# Minibinder mutants against a GST C-terminal domain-containing protein

The target is a GST C-terminal domain-containing protein from Enterococcaceae.

Target sequence: MTTTLLQKVQQKAEDYQKVRFVKAQSAYYRTIFLQDDHFIWPEESYPLEKNRYLLIWLPACPRAQRVAATIDLLGLTDWIEKIELAPHREKVWHFKERFEDAYYLDELFAEKKDAIQPCLYDKKRGEIVTNDQYNLSTLLLQFCRKLEKPTTRNLHPEEIKSQVDQMNGFIFKHVNVQIYRARNAKSPEDKTEEEAKLVQTFQLLDEHLAYYSFLLGVTLTDADLRLFASLLRCPIYYKQFALNCCQLNSYKNLWRYTQEIYKIPDIQKTAKLEQIVETHYRSPHNLEKFGSFYQNETVESTYGDFLEIKREY

Starting binder sequence: DDDDDLEDFEDLALATLAEEGDYDALDAFKSFAESRGVTPSELLNFSRLSSMISEFLDEKYNQ

A model of the two together, with the target as the first chain:
Amino acid sequence: MTTTLLQKVQQKAEDYQKVRFVKAQSAYYRTIFLQDDHFIWPEESYPLEKNRYLLIWLPACPRAQRVAATIDLLGLTDWIEKIELAPHREKVWHFKERFEDAYYLDELFAEKKDAIQPCLYDKKRGEIVTNDQYNLSTLLLQFCRKLEKPTTRNLHPEEIKSQVDQMNGFIFKHVNVQIYRARNAKSPEDKTEEEAKLVQTFQLLDEHLAYYSFLLGVTLTDADLRLFASLLRCPIYYKQFALNCCQLNSYKNLWRYTQEIYKIPDIQKTAKLEQIVETHYRSPHNLEKFGSFYQNETVESTYGDFLEIKREY
Amino acid sequence: DDDDDLEDFEDLALATLAEEGDYDALDAFKSFAESRGVTPSELLNFSRLSSMISEFLDEKYNQ
């Protein structure tokens, strides 16, 4: 009954910590980006140069936003540019305007395969570096360390690295994925069961954040970015997915926590609320699937309470 | 274990599909992969999973 968040994470700590390696299972990827199970930046393959690397990202995607925010928080904006995909998927995601000779994302991928965003692109080689967004924040930290660049944020402090990895795995399974499991439920009964799991997790998080500024204490870590990106989208999940537990203002400390993280300037710059609303409520695929009920929703009608916007009449 | 691999496969596939804009496609994707003779354990390789999801989405949106 009174099991804490940290106790829950500890019960399966090894399993949660291993999630990062499931994503990095390709033999080629491990050869290039790992040394003795440490993520590295592979300078021989991808030299450190300004005006060379670019993050291609969909602003509506929570995992993409987490990586975009990492670039800003690490002070890498002069080294790694960001280009936003258009908010509506056609056959494939596409740029807002032609990028080099490409319009569709898959034109940048060898044989037009594996065109999954977000991805890091090397403009000089004309090739994708990686689309492993789970580990991109760790790779970006290694890039930053190779530059010997001072940063105001260390999202993966060495002294708590295992705790960050474990919390990342917990948040992935019980928040990031669980939202989509509840959406994908096959019956009303299954949906109720999947929602109950999410309620339990949100209650644990809310209780924990009554006592801590961030998931792992007083310091913002990568785990907070992973949680925040899903929490920021809860107004969408509440409405469009009909997930009652995503009415985030029912959780006093989660609500405050999400607002406080949103107000961090380097994070707020990636919180493209207009594009989140546009992708979810107006994309042709979503209009076909959900109908047009939400198509006239705005940032104000969706996020007004979260932003504390007061109408002056 | 095969049950653990199935759950890990489903987690990865569901998250990737959802963030590519398809929130309801897990079962259809599982059938797609099965029809090509590919097991959940084989798709715990992200490069292979990414490729299979891309192929699935291309077929879906080309119809």

None of these binders has been made or assayed; structures and outcomes alike are predictions.

## 1. D27F+S51R

Binder Asp27 forms a salt bridge with target Lys186, and binder Ser51 hydrogen-bonds to target Asp114. The mutant ranks far worse than the start, which remains the incumbent. It cannot be placed reliably on the target. Giving up these polar interactions may be the cost, though neither mutation is isolated.

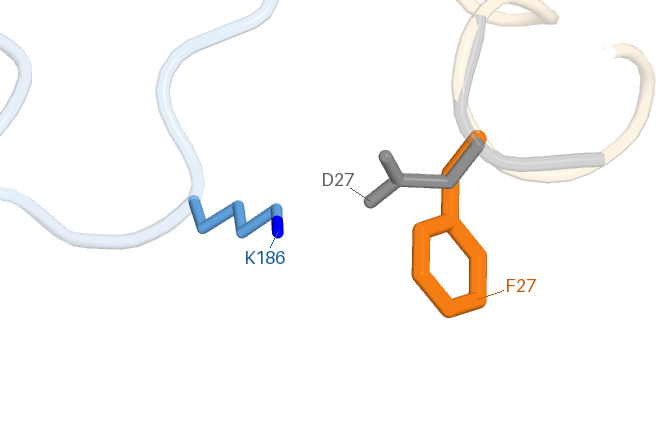
D27F overlaid on the earlier pose near target Lys186, with the old side chain gray, the new one orange and the target blue. The close-ups each come from a single predicted structure, whose polar contacts are dashed; some don't hold up in repeat predictions, and the text doesn't count them.

## 2. G21P+A25R

The binder's loop residue Gly21 grazes target Trp93, His285 and Asn286, while its Ala25 brushes target Asn184. Predicted binding is far worse, and no dependable binding mode emerges. Those faint contacts explain little, but proline may forbid a turn that glycine allows.

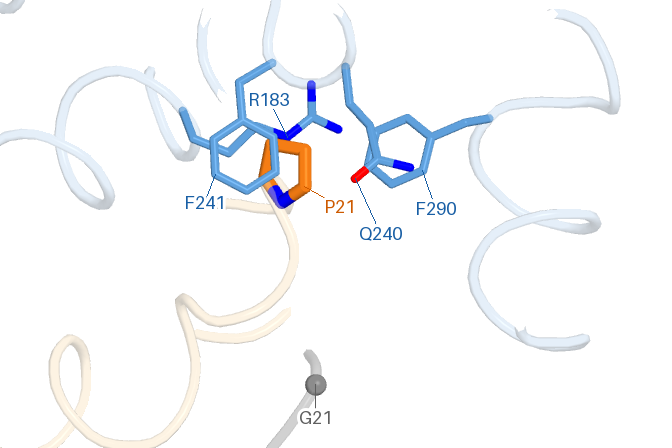
G21P overlaid on the earlier pose, with target Arg183, Gln240, Phe241 and Phe290.

## 3. T16Q+L44M

Thr16, in binder helix 1, rests against target Ile116; binder Leu44 only skims target Val22 and Gln25. This pair ranks far worse, with its placement uncertain. The longer glutamine may fit poorly, but there are no trustworthy contacts to confirm it.

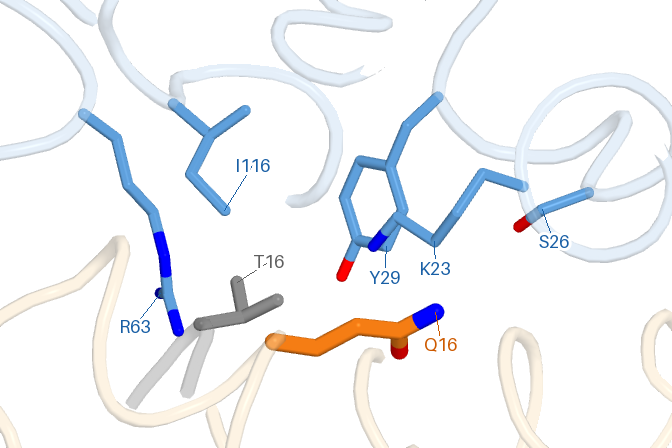
T16Q with target Lys23, Ser26, Tyr29, Arg63 and Ile116.

## 4. E20W+N62D

Binder Glu20 pairs with the target's Arg89, hydrogen-bonds to its Trp93 and Gln117, and touches its Ile116. Binder Asn62 hydrogen-bonds to target Lys91. The mutant is predicted to bind worse.

The new Trp20 lies along target Asp114, Ala115 and Ile116 and holds Arg89 through a backbone hydrogen bond, while the new Asp62 has no lasting partner. Added bulk seems a poor exchange for the lost polar network.

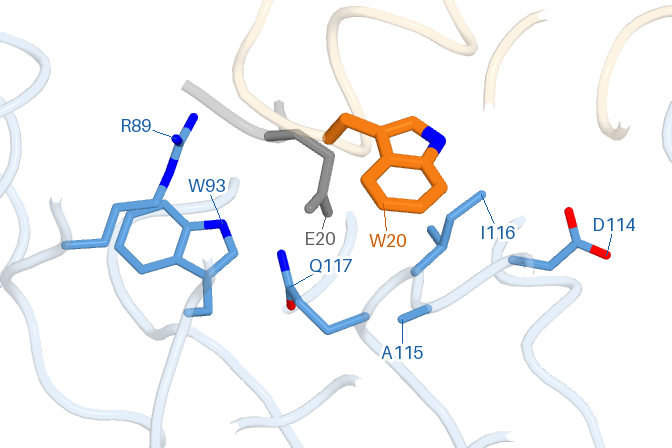
E20W with target Arg89, Trp93, Ile116 and Gln117.

## 5. E20V+L26N

Valine replaces binder Glu20, the partner of target Arg89, Trp93 and Gln117, and asparagine replaces binder Leu26, which just reaches target Asn184. The result ranks far worse and has no settled position. Valine, like tryptophan, cannot reproduce the carboxylate's interactions, and losing leucine may also loosen the binder's fold.

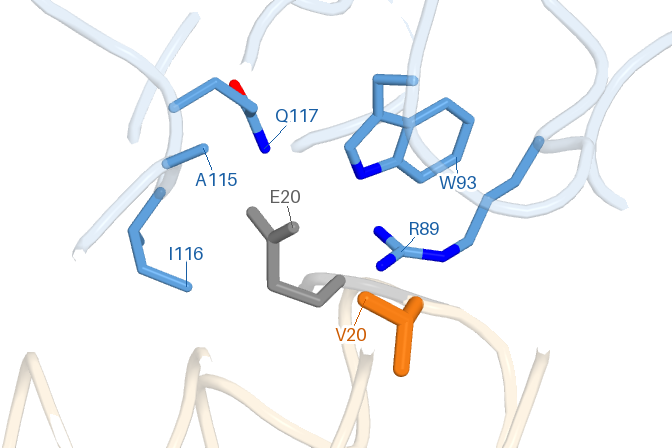
E20V overlaid on the earlier pose, with target Arg89, Trp93 and Gln117.

## 6. A18Y+N45Q

Binder Ala18 sits against target Tyr180, and binder Asn45 lightly touches target Gln25 and Ser26. Binding is predicted to be far worse. The modelled complex is unreliable, so crowding by a ring in place of a methyl group is only a plausible explanation.

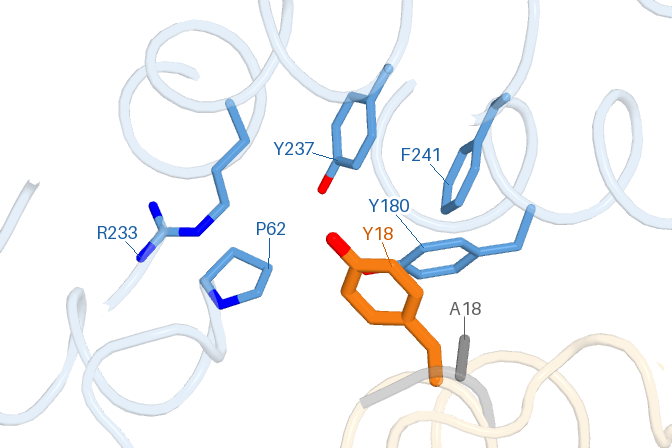
A18Y overlaid on the earlier pose, with target Pro62, Tyr180, Tyr237 and Phe241.

## 7. F46Y+D58K

In binder helix 4, Phe46 leans on target Lys23, and Asp58 hardly reaches target Lys91 and Val92. The mutant ranks better and becomes the incumbent, carrying both mutations forward.

Binder Tyr46 now meets target Asp132. Binder Lys58 lies against the target's Val92, forms a salt bridge with its Asp106 and hydrogen-bonds to its Lys112 backbone. Binder Ser50 also gains a hydrogen bond to target Asp114. A long, positive side chain probably suits the nearby acid better than aspartate does, although the tyrosine may share the credit.

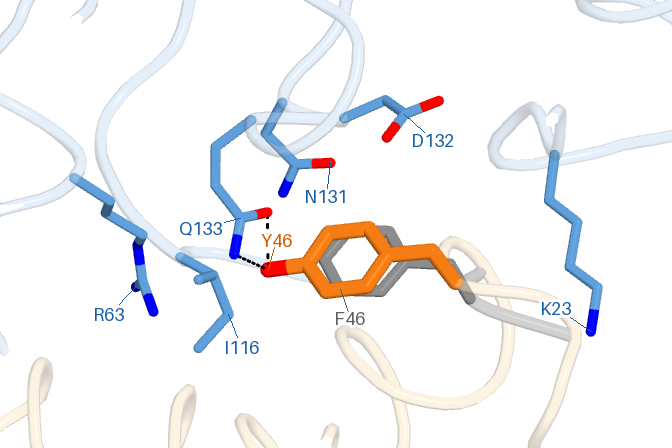
F46Y with target Lys23, Asn131, Asp132 and Gln133.

## 8. Y23W+L44I

The binder's loop residue Tyr23 nestles among target Tyr180, Phe241, His280 and Phe290; its Leu44 grazes target Lys23. Against the new incumbent, this mutant ranks worse.

Binder Trp23 keeps those neighbours and adds a hydrogen bond to target Asn286, while Ile44 stays peripheral. However, binder Glu20 loses a salt bridge to target Arg63, and helix 4 loses contacts with target Asp114 and Asp132. Either substitution may shift how the binder sits.

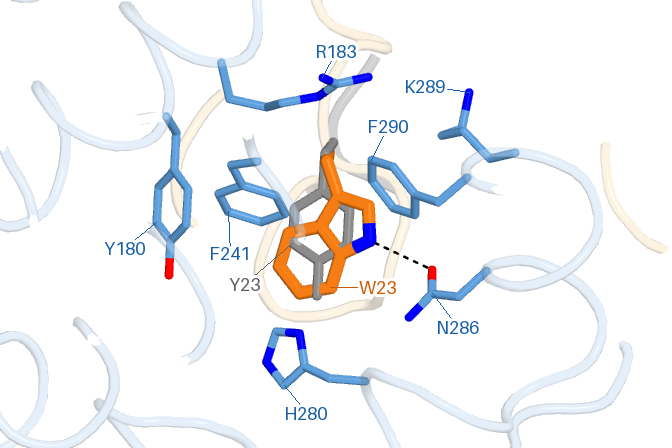
Y23W with target Tyr180, Phe241, His280, Asn286 and Phe290.

## 9. T16Y+Y23P

Binder Thr16 touches target Ile116, and binder Tyr23 occupies the target's aromatic cluster. The prediction is for worse binding. The new Tyr16 still meets Ile116. Binder Pro23 contacts target Tyr180, Arg183 and Asn184 but leaves Phe241, His280 and Phe290, and binder Glu19 lets go of target Tyr180. Poorer coverage of the aromatic surface is a likely contributor.

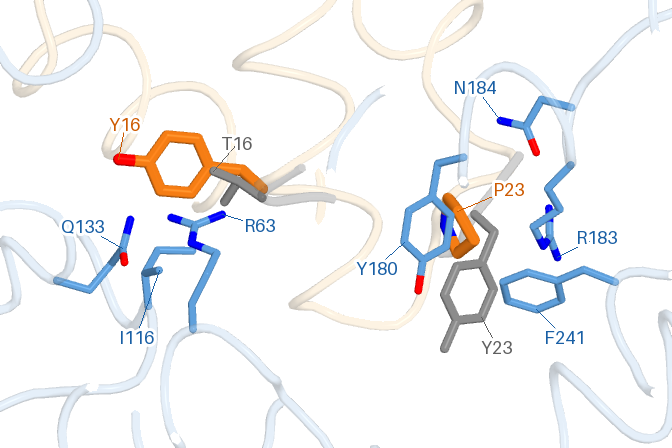
Y23P and T16Y with target Ile116, Tyr180, Arg183, Asn184 and Phe241.

## 10. D8Q+T16K

Along binder helix 1, Asp8 rests on target Phe21 and Thr16 on target Ile116. The mutant ranks worse. Its Gln8 makes no persistent contact, and its Lys16 stays on Ile116. Binder Glu19 trades target Pro62 and Tyr180 for a hydrogen bond to Gln133. As with tyrosine, a large residue at binder position 16 may displace Glu19 one helical turn away.

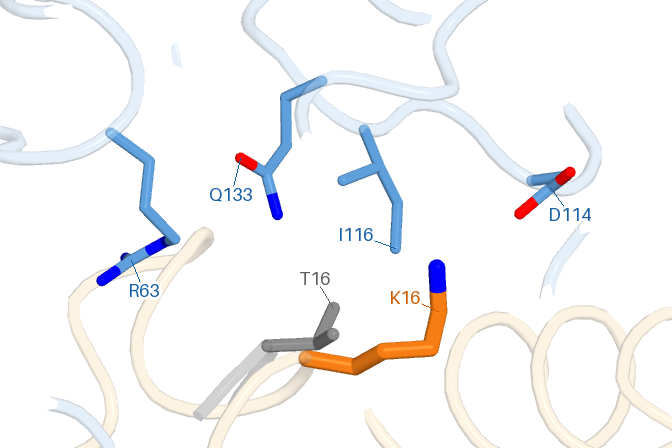
T16K with target Arg63, Asp114, Ile116 and Gln133.

## 11. N45D+S50A

Binder Asn45 skims target Lys23, Ala24 and Gln25, while binder Ser50 hydrogen-bonds to target Asp114 and touches Ile116. This mutant is predicted to bind better, and both mutations join the incumbent.

Binder Asp45 settles against target Gln25 and Ser26, and Ala50 fits against target Asp114 and Ile116 without the hydrogen bond. Binder Asp5 gains a salt bridge to target Arg20, although binder Glu20 and Ser54 lose hydrogen bonds to the target backbone. A closer loop fit may outweigh these losses, but the mutations' shares cannot be separated.

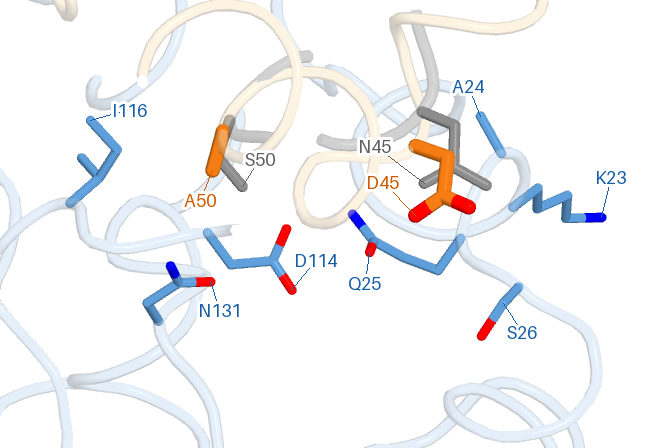
S50A and N45D with target Gln25, Ser26, Asp114 and Ile116.

## 12. E7R+D45N

Binder Glu7 forms a salt bridge with target Lys173, and binder Asp45 lies against target Gln25 and Ser26. Together the mutations rank worse. The new Arg7 sits close to target Arg181, and the restored Asn45 only brushes target Ala24. Salt bridges to target Lys18 and Arg20 also lapse. Charge repulsion and a looser loop could both contribute.

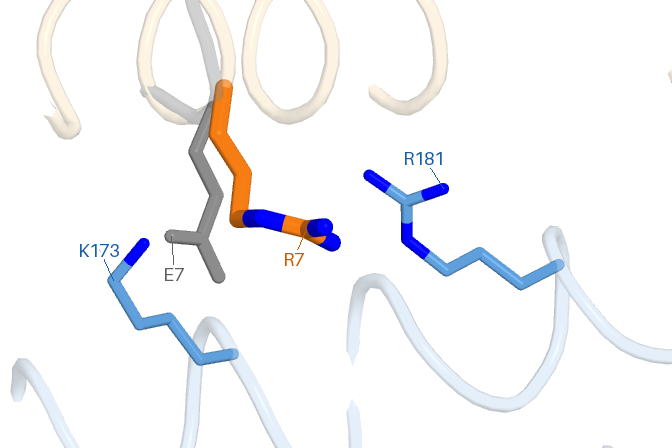
E7R with target Lys173 and Arg181.

## 13. D8Y+E19I

Binder Asp8 pairs with target Lys18 and Arg20 and touches Phe21. Binder Glu19, beside target Cys61 and Pro62, forms a salt bridge with target Arg63 and a hydrogen bond with Tyr180. Predicted binding is far worse.

The new Tyr8 moves to target Val19 and Val22, and Ile19 simply rests against target Arg63 and Gln117. Removing acids from these basic patches probably costs more than the new packing returns.

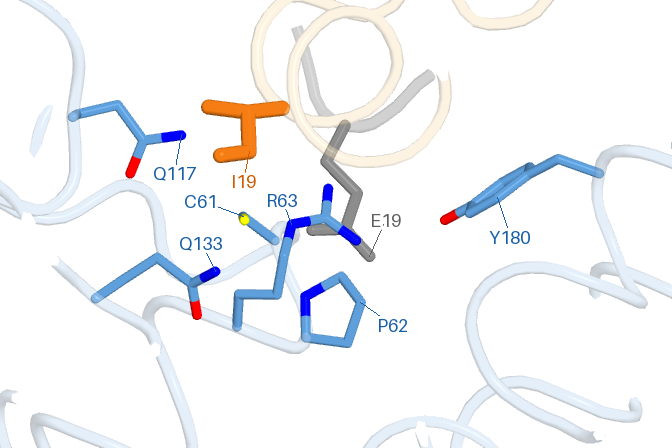
E19I with target Cys61, Pro62, Arg63, Gln117 and Tyr180.

## 14. L14W+T16V

Binder Leu14 lies across target Tyr180, Arg181 and Asn184, and in this incumbent Thr16 hydrogen-bonds to target Arg63. The mutant ranks far worse.

Its Trp14 contacts target Val177, Tyr180 and Asn184, while its Val16, lacking a hydroxyl, touches target Ile116. Binder Asp5 and Asp8 lose salt bridges, suggesting that the bulky ring, the missing hydrogen bond or both unseat helix 1.

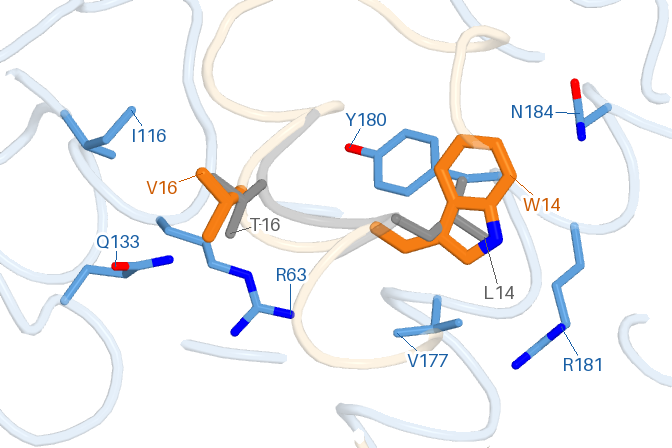
L14W and T16V with target Arg63, Ile116, Val177, Tyr180 and Arg181.

## 15. D4R+K58H

Binder Asp4 touches target Arg20 and sits near the like-charged Asp15. Binder Lys58 engages target Val92, Asp106 and Lys112. The ranking is essentially unchanged, so the incumbent stays.

The new Arg4 pairs with target Asp15 but lies close to the positive Arg20, and His58 scarcely reaches target Asp106. Gains and losses may cancel, or neither position may matter much here.

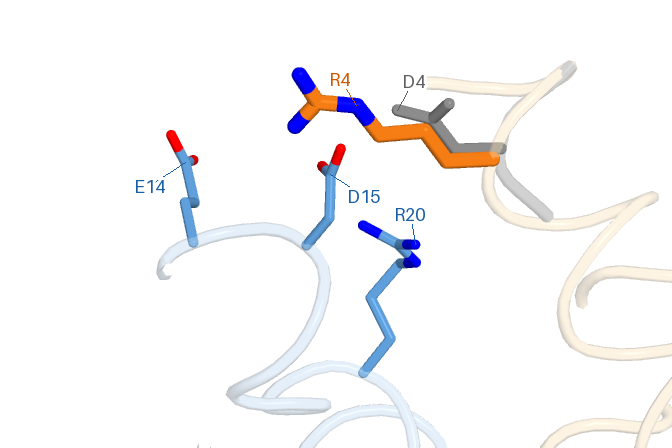
D4R with target Glu14, Asp15 and Arg20.

## 16. E7D+Y23F

Binder Glu7 pairs with target Lys173, and binder Tyr23 now rests on target Arg183, Phe241 and Phe290. The mutant is predicted to bind worse.

Its Phe23 sits in the aromatic cluster and adds a backbone hydrogen bond to target Asn184. Its Asp7 finds no stable partner, and binder Asp5 and Asp8 lose salt bridges. Aspartate may be too short to reach Lys173, though a role for the tyrosine hydroxyl cannot be excluded.

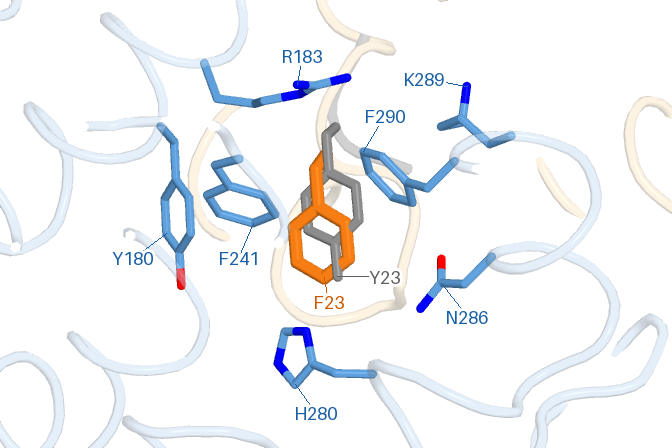
Y23F with target Tyr180, Arg183, Phe241, His280 and Phe290.

## 17. D45Y+A50W

Binder Asp45 meets target Gln25 and Ser26, and binder Ala50 meets target Asp114 and Ile116. The pair ranks far worse and yields no credible arrangement of the complex. Large rings may simply not fit at one or both sites.

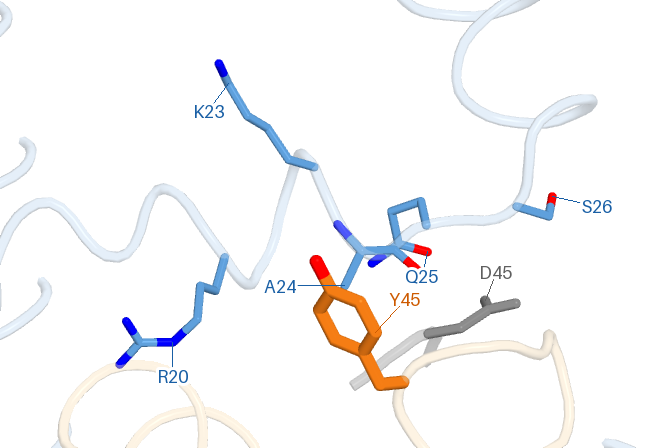
D45Y overlaid on the earlier pose, with target Arg20, Lys23, Gln25 and Ser26.

## The final design and what the predictions favor

Mutant 11 is the best design overall. It carries N45D+F46Y+S50A+D58K, ranks far better than the start and has a confidently predicted interface.

Final binder sequence: DDDDDLEDFEDLALATLAEEGDYDALDAFKSFAESRGVTPSELLDYSRLASMISEFLKEKYNQ

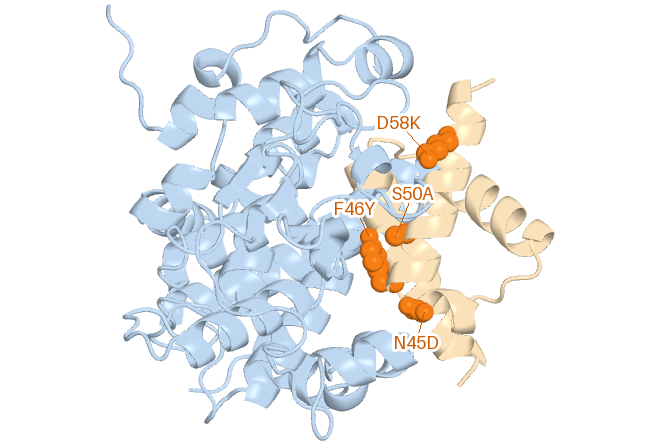
The final complex, with the target pale blue, the binder pale orange and side chains that differ from the start as orange spheres.

Since every mutant changes two positions, preferences at any single one are inferences. The predictions favor an acidic binder helix 1 facing the target's basic residues. Binder Asp5 and Asp8 meet the target's Lys18 and Arg20 patch, and binder Glu7, Glu10 and Asp11 meet its Lys173 and Arg181 patch. Binder Glu19 and Glu20 pair with target Arg63 and hydrogen-bond to nearby residues. Beyond that helix, binder Asp24 and Asp27 extend the pattern to target Arg183, Lys289 and Lys186.

Between the charges, modest nonpolar side chains at binder positions 12, 14, 15 and 18 cover target Phe172 and Tyr180. Threonine is favored at binder position 16, and tyrosine at 23 against target Phe241 and Phe290. In and just before helix 4, the favored binder residues are Asp45 by target Gln25, Tyr46 by target Asp132, a small Ala50 against target Ile116 and, less certainly, Lys58 reaching target Asp106.

The predictions argue against removing the acids at binder positions 8, 19 and 20, shortening or reversing the one at 7, putting proline at 21 or 23, and placing large rings at 14, 16, 18, 45 or 50.